# A nanobody meets the helices of a DUF4351 protein

A phenylalanine stands out from one helix of our target, the DUF4351 domain-containing protein of Iningainema tapete. Valines and an isoleucine extend this greasy patch, with arginines, a histidine and a glutamate around it. Nothing here has been made or tested at the bench; all structures and binding effects are computed.

Target: MFQDIIEEGRKLEATIIVLRVATHRFGTFDSNLELRIRELTTAQLEDFNEALFVDFSYTADLAAWLEEHGN

Starting nanobody: EVQLQASGGGLVQPGGSLRLSCAASGITGIVLGMSWYRQAPGKQREVVATILSSGKPLYQDSVEGRFTISRDMAKNTVYLQMNSLKPEDTAVYFCNALVLDYEVEDYWGQGTQVTVSS

Structure prediction before any mutation:
Amino acid sequence: MFQDIIEEGRKLEATIIVLRVATHRFGTFDSNLELRIRELTTAQLEDFNEALFVDFSYTADLAAWLEEHGN
Amino acid sequence: EVQLQASGGGLVQPGGSLRLSCAASGITGIVLGMSWYRQAPGKQREVVATILSSGKPLYQDSVEGRFTISRDMAKNTVYLQMNSLKPEDTAVYFCNALVLDYEVEDYWGQGTQVTVSS
């Protein structure tokens, strides 16, 4: 139980940071994309974060990534 | 005041090597990653390599295996070792830091010219 809360807390923090980075780089995006990002597993979120640094140039790239690699 | 000082550019022959340096000062937030970008004339600025706060390096496909990003924590400096240089690597190279303070901020250094020509 306590470990579950810690793991959920770490994921929530990482998700918030990723969303702030994405908003900084690409501006506000629609709520559907935000929800897709919030639903990523920890492993997917790490992959998404890496793509934010080296793969994405436009907001459409985020949407395409989520279609291909998300849930 | 955050300052990023990029250096190490120059003129080299195809197949040659260069090492870029980016010395950082004045950063007070959490460095999420530091990156090298490049911009060729008439083209968009593109990321070349990133070193994440974890130390993990990430590369654009076209440079993977030829370029190596690294950092020296003691000197607060990030490097880009560029080997097997090609004419298409010709560009102005920029250092960048993505920093989390109250807000997320990008900081940019001055560009350093890399020219790969016979």

Numbering runs sequentially along each chain, without an antibody scheme. Mutations are always in the nanobody, and each mutant is built on and compared with the current lead, initially the starting design.

## The hydrophobic face

What do L32I, L100G and D106N do together? The binder's Leu32 and Leu100 rest on target Ile17, while its Asp106 hydrogen-bonds to target His24 and forms a salt bridge with target Arg25.

Prediction: The mutant scores far below the lead, with no reliable binding pose. Losing a leucine side chain or the aspartate's charge could each be responsible.

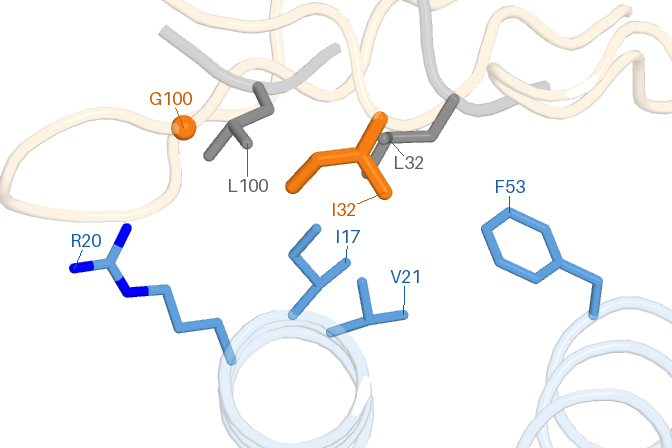
L32I and L100G near target Ile17, Arg20, Val21 and Phe53, with old side chains gray, new ones orange and target residues blue. Each close-up shows one of several predicted models, with close polar atoms joined by dashes; the text follows the consensus of the predictions, so the two can differ.

How about T50S, L58F and V104K? Binder Thr50 touches target Phe53, and Leu58 lies against the target's Glu50 and Val54. Binder Val104 nestles among target Arg20, Val21 and His24, its backbone bonding to the histidine.

Prediction: Predicted affinity is much lower, and the placement is uncertain. A lysine beside the target's arginine is one suspect among these changes.

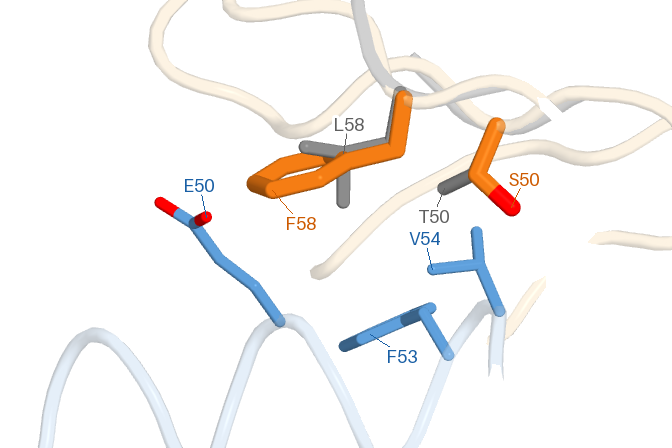
L58F and T50S, overlaid on the lead's pose, with target Glu50, Phe53 and Val54.

What follows from G33M and L52F? Binder Gly33 grazes target Phe53, and binder Leu52 sits against it.

Prediction: The mutant underperforms badly in silico and finds no convincing fit. Both residues grow, which may crowd the ring.

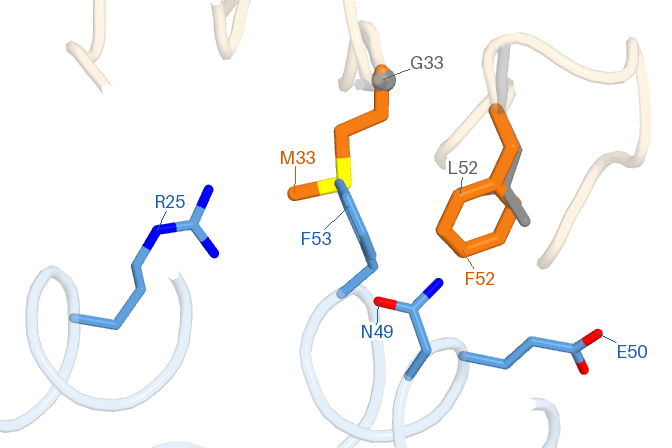
L52F and G33M, overlaid on the lead's pose, with target Arg25, Asn49, Glu50 and Phe53.

What happens with L98E and E105Q? Binder Leu98 contacts the target's Val21, Arg25 and Phe53; binder Glu105 only brushes target His24.

Prediction: The modelled interaction gets much weaker, leaving no dependable pose. Burying a glutamate against hydrophobic residues is probably costly, even with an arginine nearby, though E105Q may contribute.

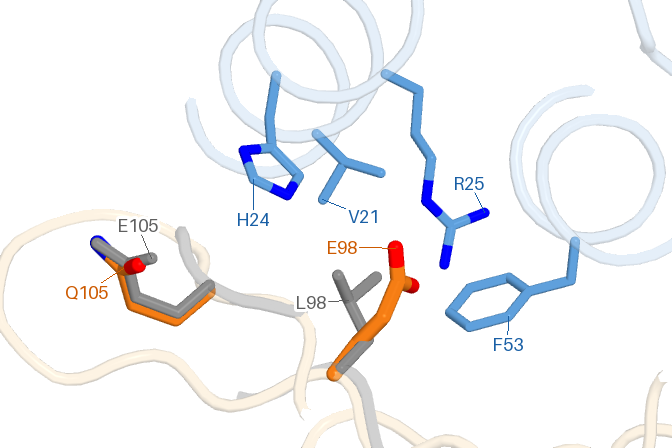
L98E and E105Q, overlaid on the lead's pose, with target Val21, His24, Arg25 and Phe53.

And T50M, L58M and L98Y? The binder's Thr50 and Leu98 both meet target Phe53, while its Leu58 covers target Glu50 and Val54.

Prediction: Predicted affinity decreases steeply, and no clear complex emerges. Methionine and tyrosine may overfill the space around the phenylalanine.

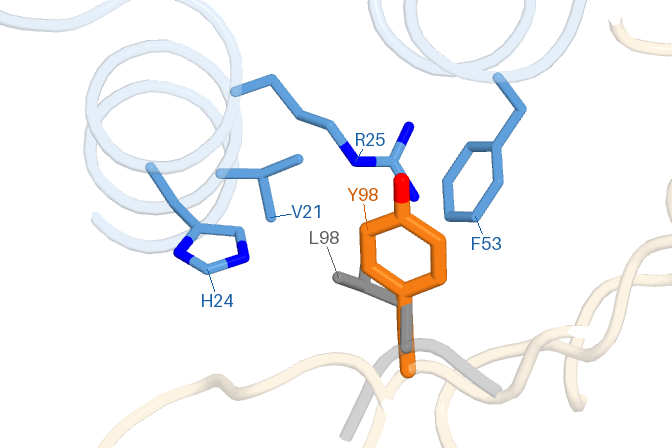
L98Y, overlaid on the lead's pose, with target Val21, His24, Arg25 and Phe53.

## CDR3 and its neighbours

Where do K56G, L100Q and V104Y lead? Binder Lys56 pairs with target Glu50, Leu100 touches the target's Ile17, and Val104 occupies the target's Arg20–Val21–His24 niche.

Prediction: This mutant lands far below the lead, without a settled pose. It removes a charge, makes a greasy contact polar and adds bulk, so the causes cannot be separated.

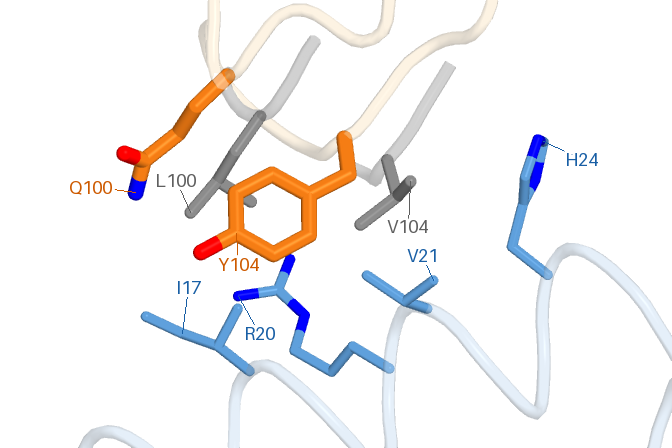
V104Y and L100Q, overlaid on the lead's pose, with target Ile17, Arg20, Val21 and His24.

What does L98F do alone? The binder's leucine spans target Val21, Arg25 and Phe53.

Prediction: Predicted affinity falls sharply, and the docking becomes unreliable. Phenylalanine is still hydrophobic, so shape seems to matter: a broad, rigid ring may not fit where a branched leucine does.

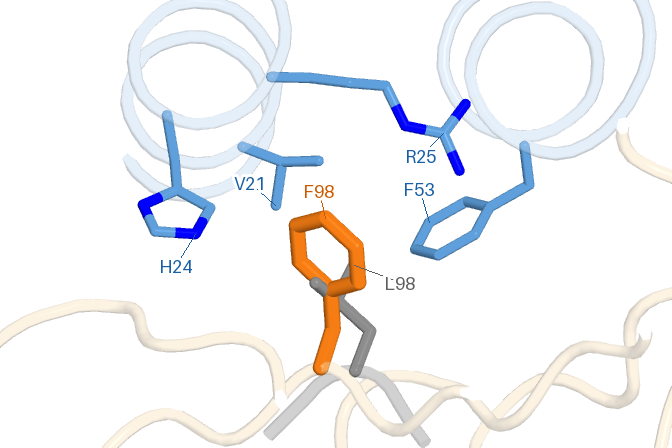
L98F with target Val21, His24, Arg25 and Phe53.

What about V104P? Binder Val104 sits against target Arg20, Val21 and His24, with a backbone hydrogen bond to the last.

Prediction: The mutant scores about level with the lead and is not kept. Proline preserves those contacts, presumably because it is similarly compact. Elsewhere, binder Leu32 leaves target Ile17 and binder Leu98 leaves target Arg25.

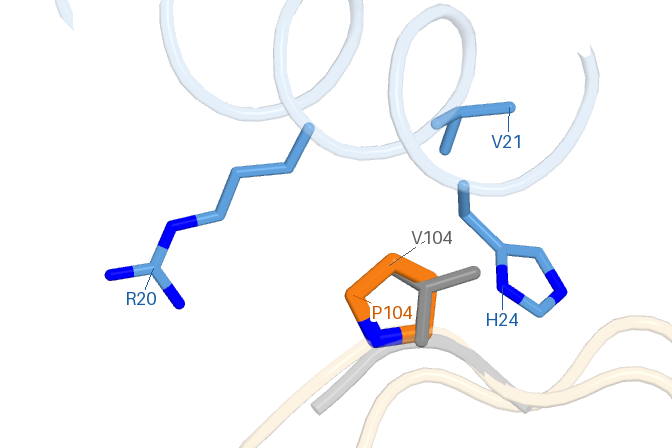
V104P with target Arg20, Val21 and His24.

How do L58P and L100S fare? These binder leucines touch the target's Glu50 and Val54, and its Ile17, respectively.

Prediction: The modelled interaction weakens greatly, with no trustworthy pose. Both mutations shed hydrophobic surface, and proline may also distort the strand carrying it.

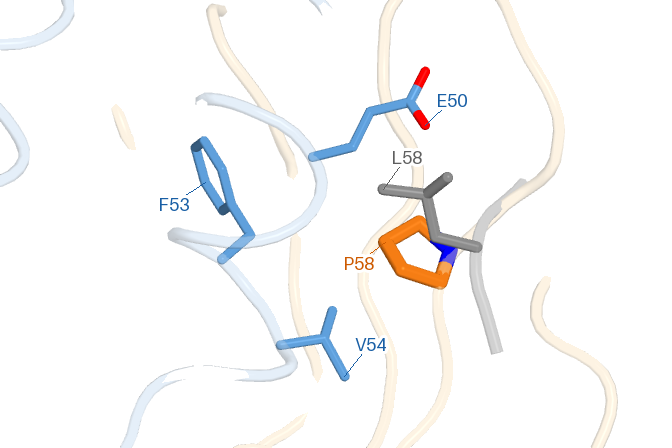
L58P with target Glu50, Phe53 and Val54.

What comes of L100R, Y102W and D106Q? Binder Leu100 meets target Ile17, the backbone of Tyr102 bonds to the target's Arg20, and Asp106 engages the target's His24 and Arg25.

Prediction: Predicted affinity is far lower, and the binder's position is unresolved. Adding positive charge while removing negative charge plausibly suits this arginine-bearing helix poorly.

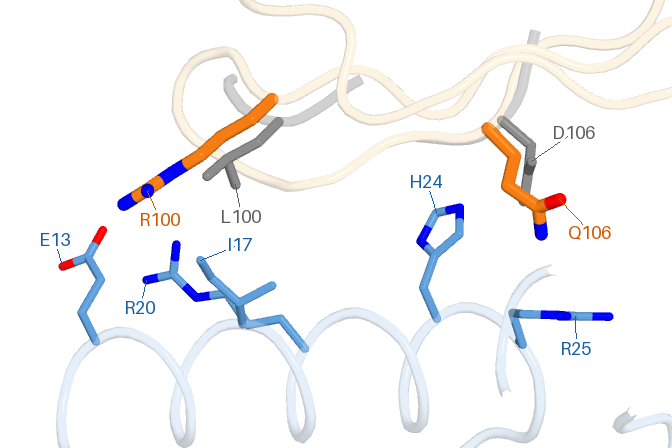
D106Q and L100R with target Glu13, Ile17, Arg20, His24 and Arg25.

## Across the binding loops

What is the effect of L32T, S35L and L58H? Binder Leu32 contacts target Ile17, Ser35 skims the target's Phe53, and Leu58 lies on the target's Glu50 and Val54.

Prediction: The mutant greatly underperforms in silico, yielding no firm pose. Polar replacements for the leucines, or crowding at binder position 35, could explain it.

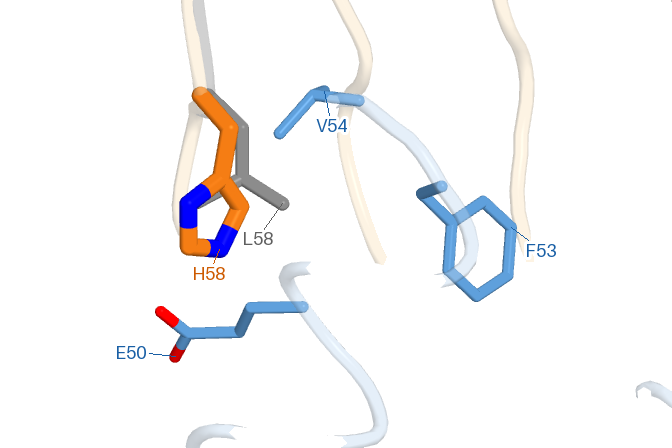
L58H, overlaid on the lead's pose, with target Glu50, Phe53 and Val54.

What changes with S53D, S54N and Y102G? Neither binder serine touches the target consistently, and binder Tyr102 reaches target Arg20 through its backbone.

Prediction: This mutant outperforms the lead in silico, and all three mutations carry forward. Binder Gly102 keeps the backbone bond, while its Asp53 and Asn54 make no lasting contact. The contacts do not explain the gain.

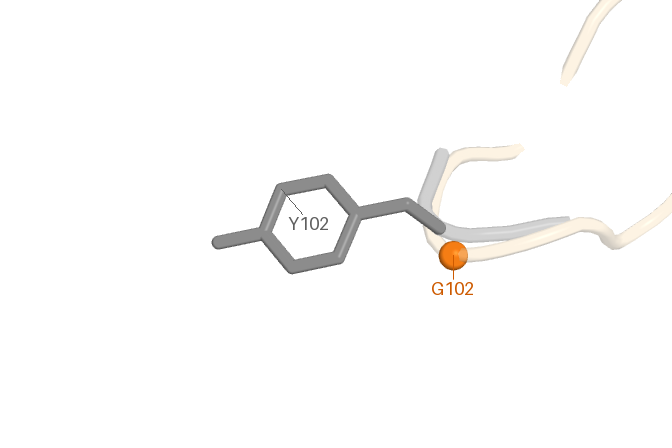
Y102G, with no target residue close enough to be drawn.

How do G102A and E103Q compare? In the current lead, binder Gly102 bonds through its backbone to target Arg20, and binder Glu103 has no stable partner.

Prediction: Predicted affinity is essentially unchanged, so the lead stays. The alanine only grazes target Arg20 and the glutamine remains unengaged, suggesting some tolerance in this part of CDR3.

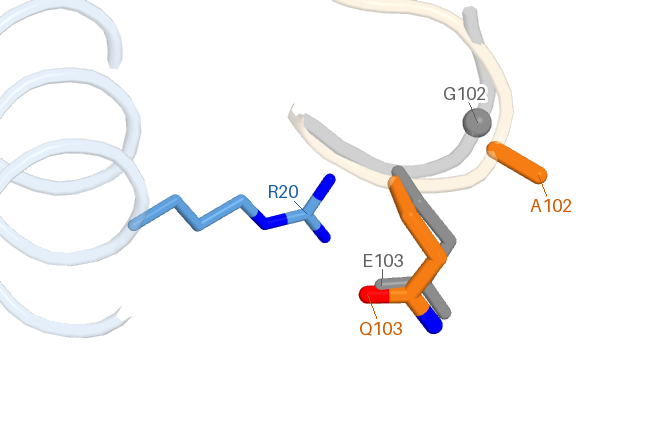
G102A and E103Q with target Arg20.

What does G33L do by itself? Binder Gly33 lies at the fringe of target Phe53.

Prediction: Predicted affinity drops steeply, with no credible pose. Together with the earlier methionine mutant, this suggests little room for a large side chain here.

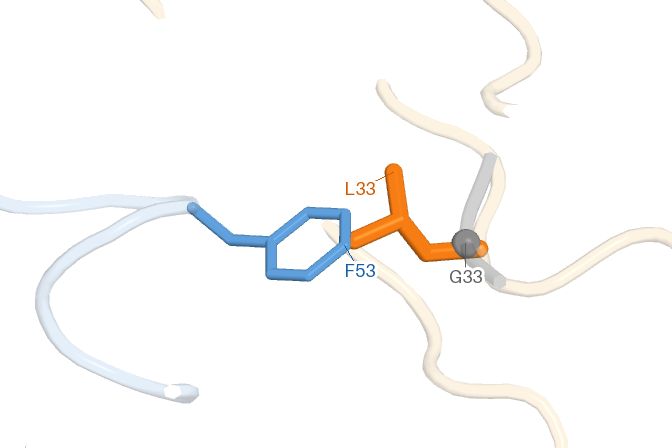
G33L, overlaid on the lead's pose, with target Phe53.

What does V104P do in the current lead? Binder Val104 still contacts target Arg20, Val21 and His24, including the backbone bond.

Prediction: Predicted affinity increases, and the proline is adopted. Its local contacts match valine's, but others shift. Binder Ile30 now touches target Met1, and binder Asp53 hydrogen-bonds to the backbone of target Met1 and Phe2. The binder's Leu32 and Leu100 leave target Ile17, and its Leu98 leaves target Arg25. The same mutation was neutral before, so its benefit apparently depends on the mutations acquired since, perhaps Asp53.

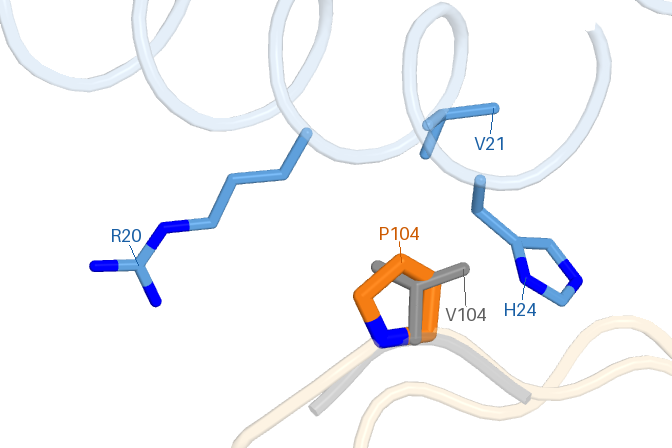
V104P in the updated lead, with target Arg20, Val21 and His24.

## The rim and the target's N terminus

What happens with D53M, L100F and P104N? Binder Asp53 bonds to the target's N-terminal backbone, Leu100 now rests on the target's Met1, and Pro104 fills the niche by the target's His24.

Prediction: The mutant scores far below the current lead and has no well-defined pose. Methionine cannot reproduce aspartate's hydrogen bonds, though the other mutations may matter as much.

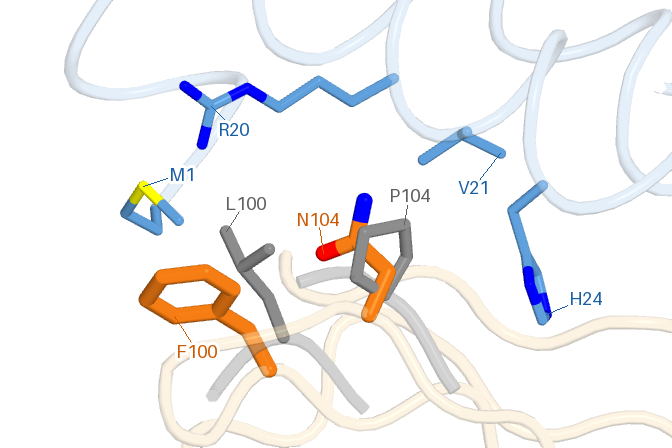
P104N and L100F, overlaid on the lead's pose, with target Met1, Arg20, Val21 and His24.

What about K56N alone? Binder Lys56 lies along target Glu50 and forms a salt bridge with it.

Prediction: The modelled interaction becomes much weaker. Asparagine still hydrogen-bonds to the glutamate, but the binder's Ile30 and Asp53 lose their N-terminal contacts. Lysine's charge and reach probably help hold CDR2 in position.

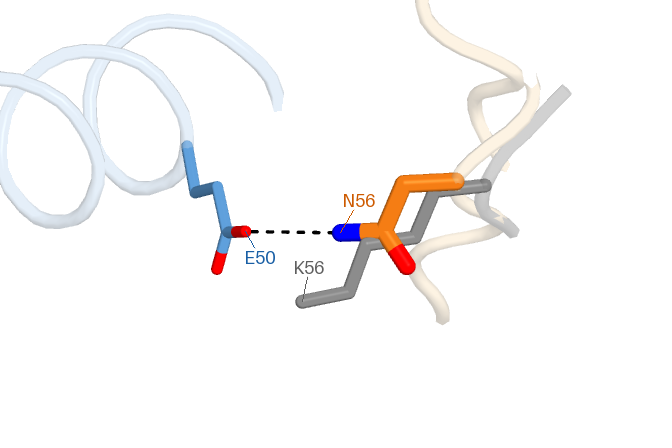
K56N with target Glu50.

What do I30D and E103S bring? Binder Ile30 touches target Met1, and binder Glu103 forms a salt bridge with target Arg20 in this lead.

Prediction: Predicted affinity is higher, and both mutations are kept. Binder Asp30 still contacts target Met1, while binder Ser103 hydrogen-bonds to target Arg20. Aspartate might suit the positively charged N terminus, but neither mutation is tested alone.

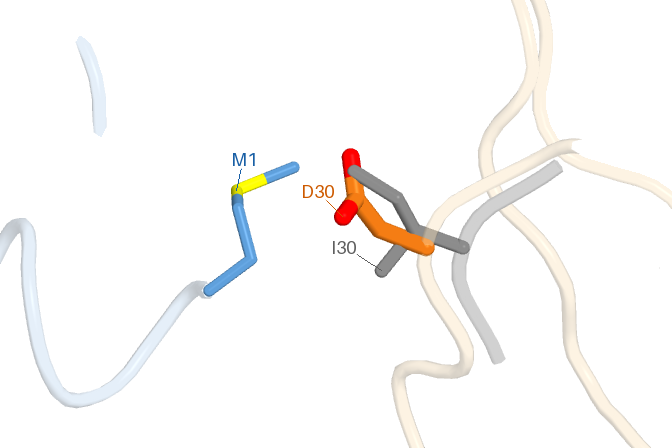
I30D with target Met1.

## What this target wants

That last mutant is the overall best, carrying I30D, S53D, S54N, Y102G, E103S and V104P. It scores far above the start, with a confidently modelled interface.

Final nanobody: EVQLQASGGGLVQPGGSLRLSCAASGITGDVLGMSWYRQAPGKQREVVATILDNGKPLYQDSVEGRFTISRDMAKNTVYLQMNSLKPEDTAVYFCNALVLDGSPEDYWGQGTQVTVSS

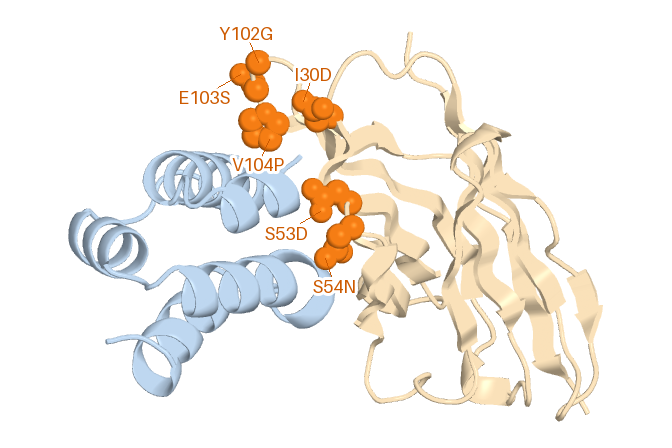
The final complex, target pale blue and binder pale orange, with side chains that differ from the start as orange spheres.

The predictions favor modestly sized side chains over the hydrophobic centre. The binder's Thr50, Leu52 and Leu98 surround target Phe53, with Leu98 also reaching target Val21. Binder Val47 and Leu58 cover target Val54, and binder Leu100 meets target Met1 and Ile17. The clearest warnings are against an aromatic ring at binder position 98 and bulk at 33.

Around that centre, the models favor matched charges: binder Lys56 for target Glu50, where a neutral hydrogen bond is a poor substitute, and binder Asp106 for target His24 and Arg25, although that aspartate is never changed alone. A compact residue suits binder position 104, with proline preferred in the later background, while 102 and 103 can be small and still bond to target Arg20.

At the edges, binder Gln44 hydrogen-bonds to target Tyr58, and binder Asp53 to the backbone of the target's Met1, Phe2 and Gln3, flanked by the binder's Asp30 and Asn54. Overall, the predictions favor preserving the snug core and its flanking salt bridges while refining the loops around them.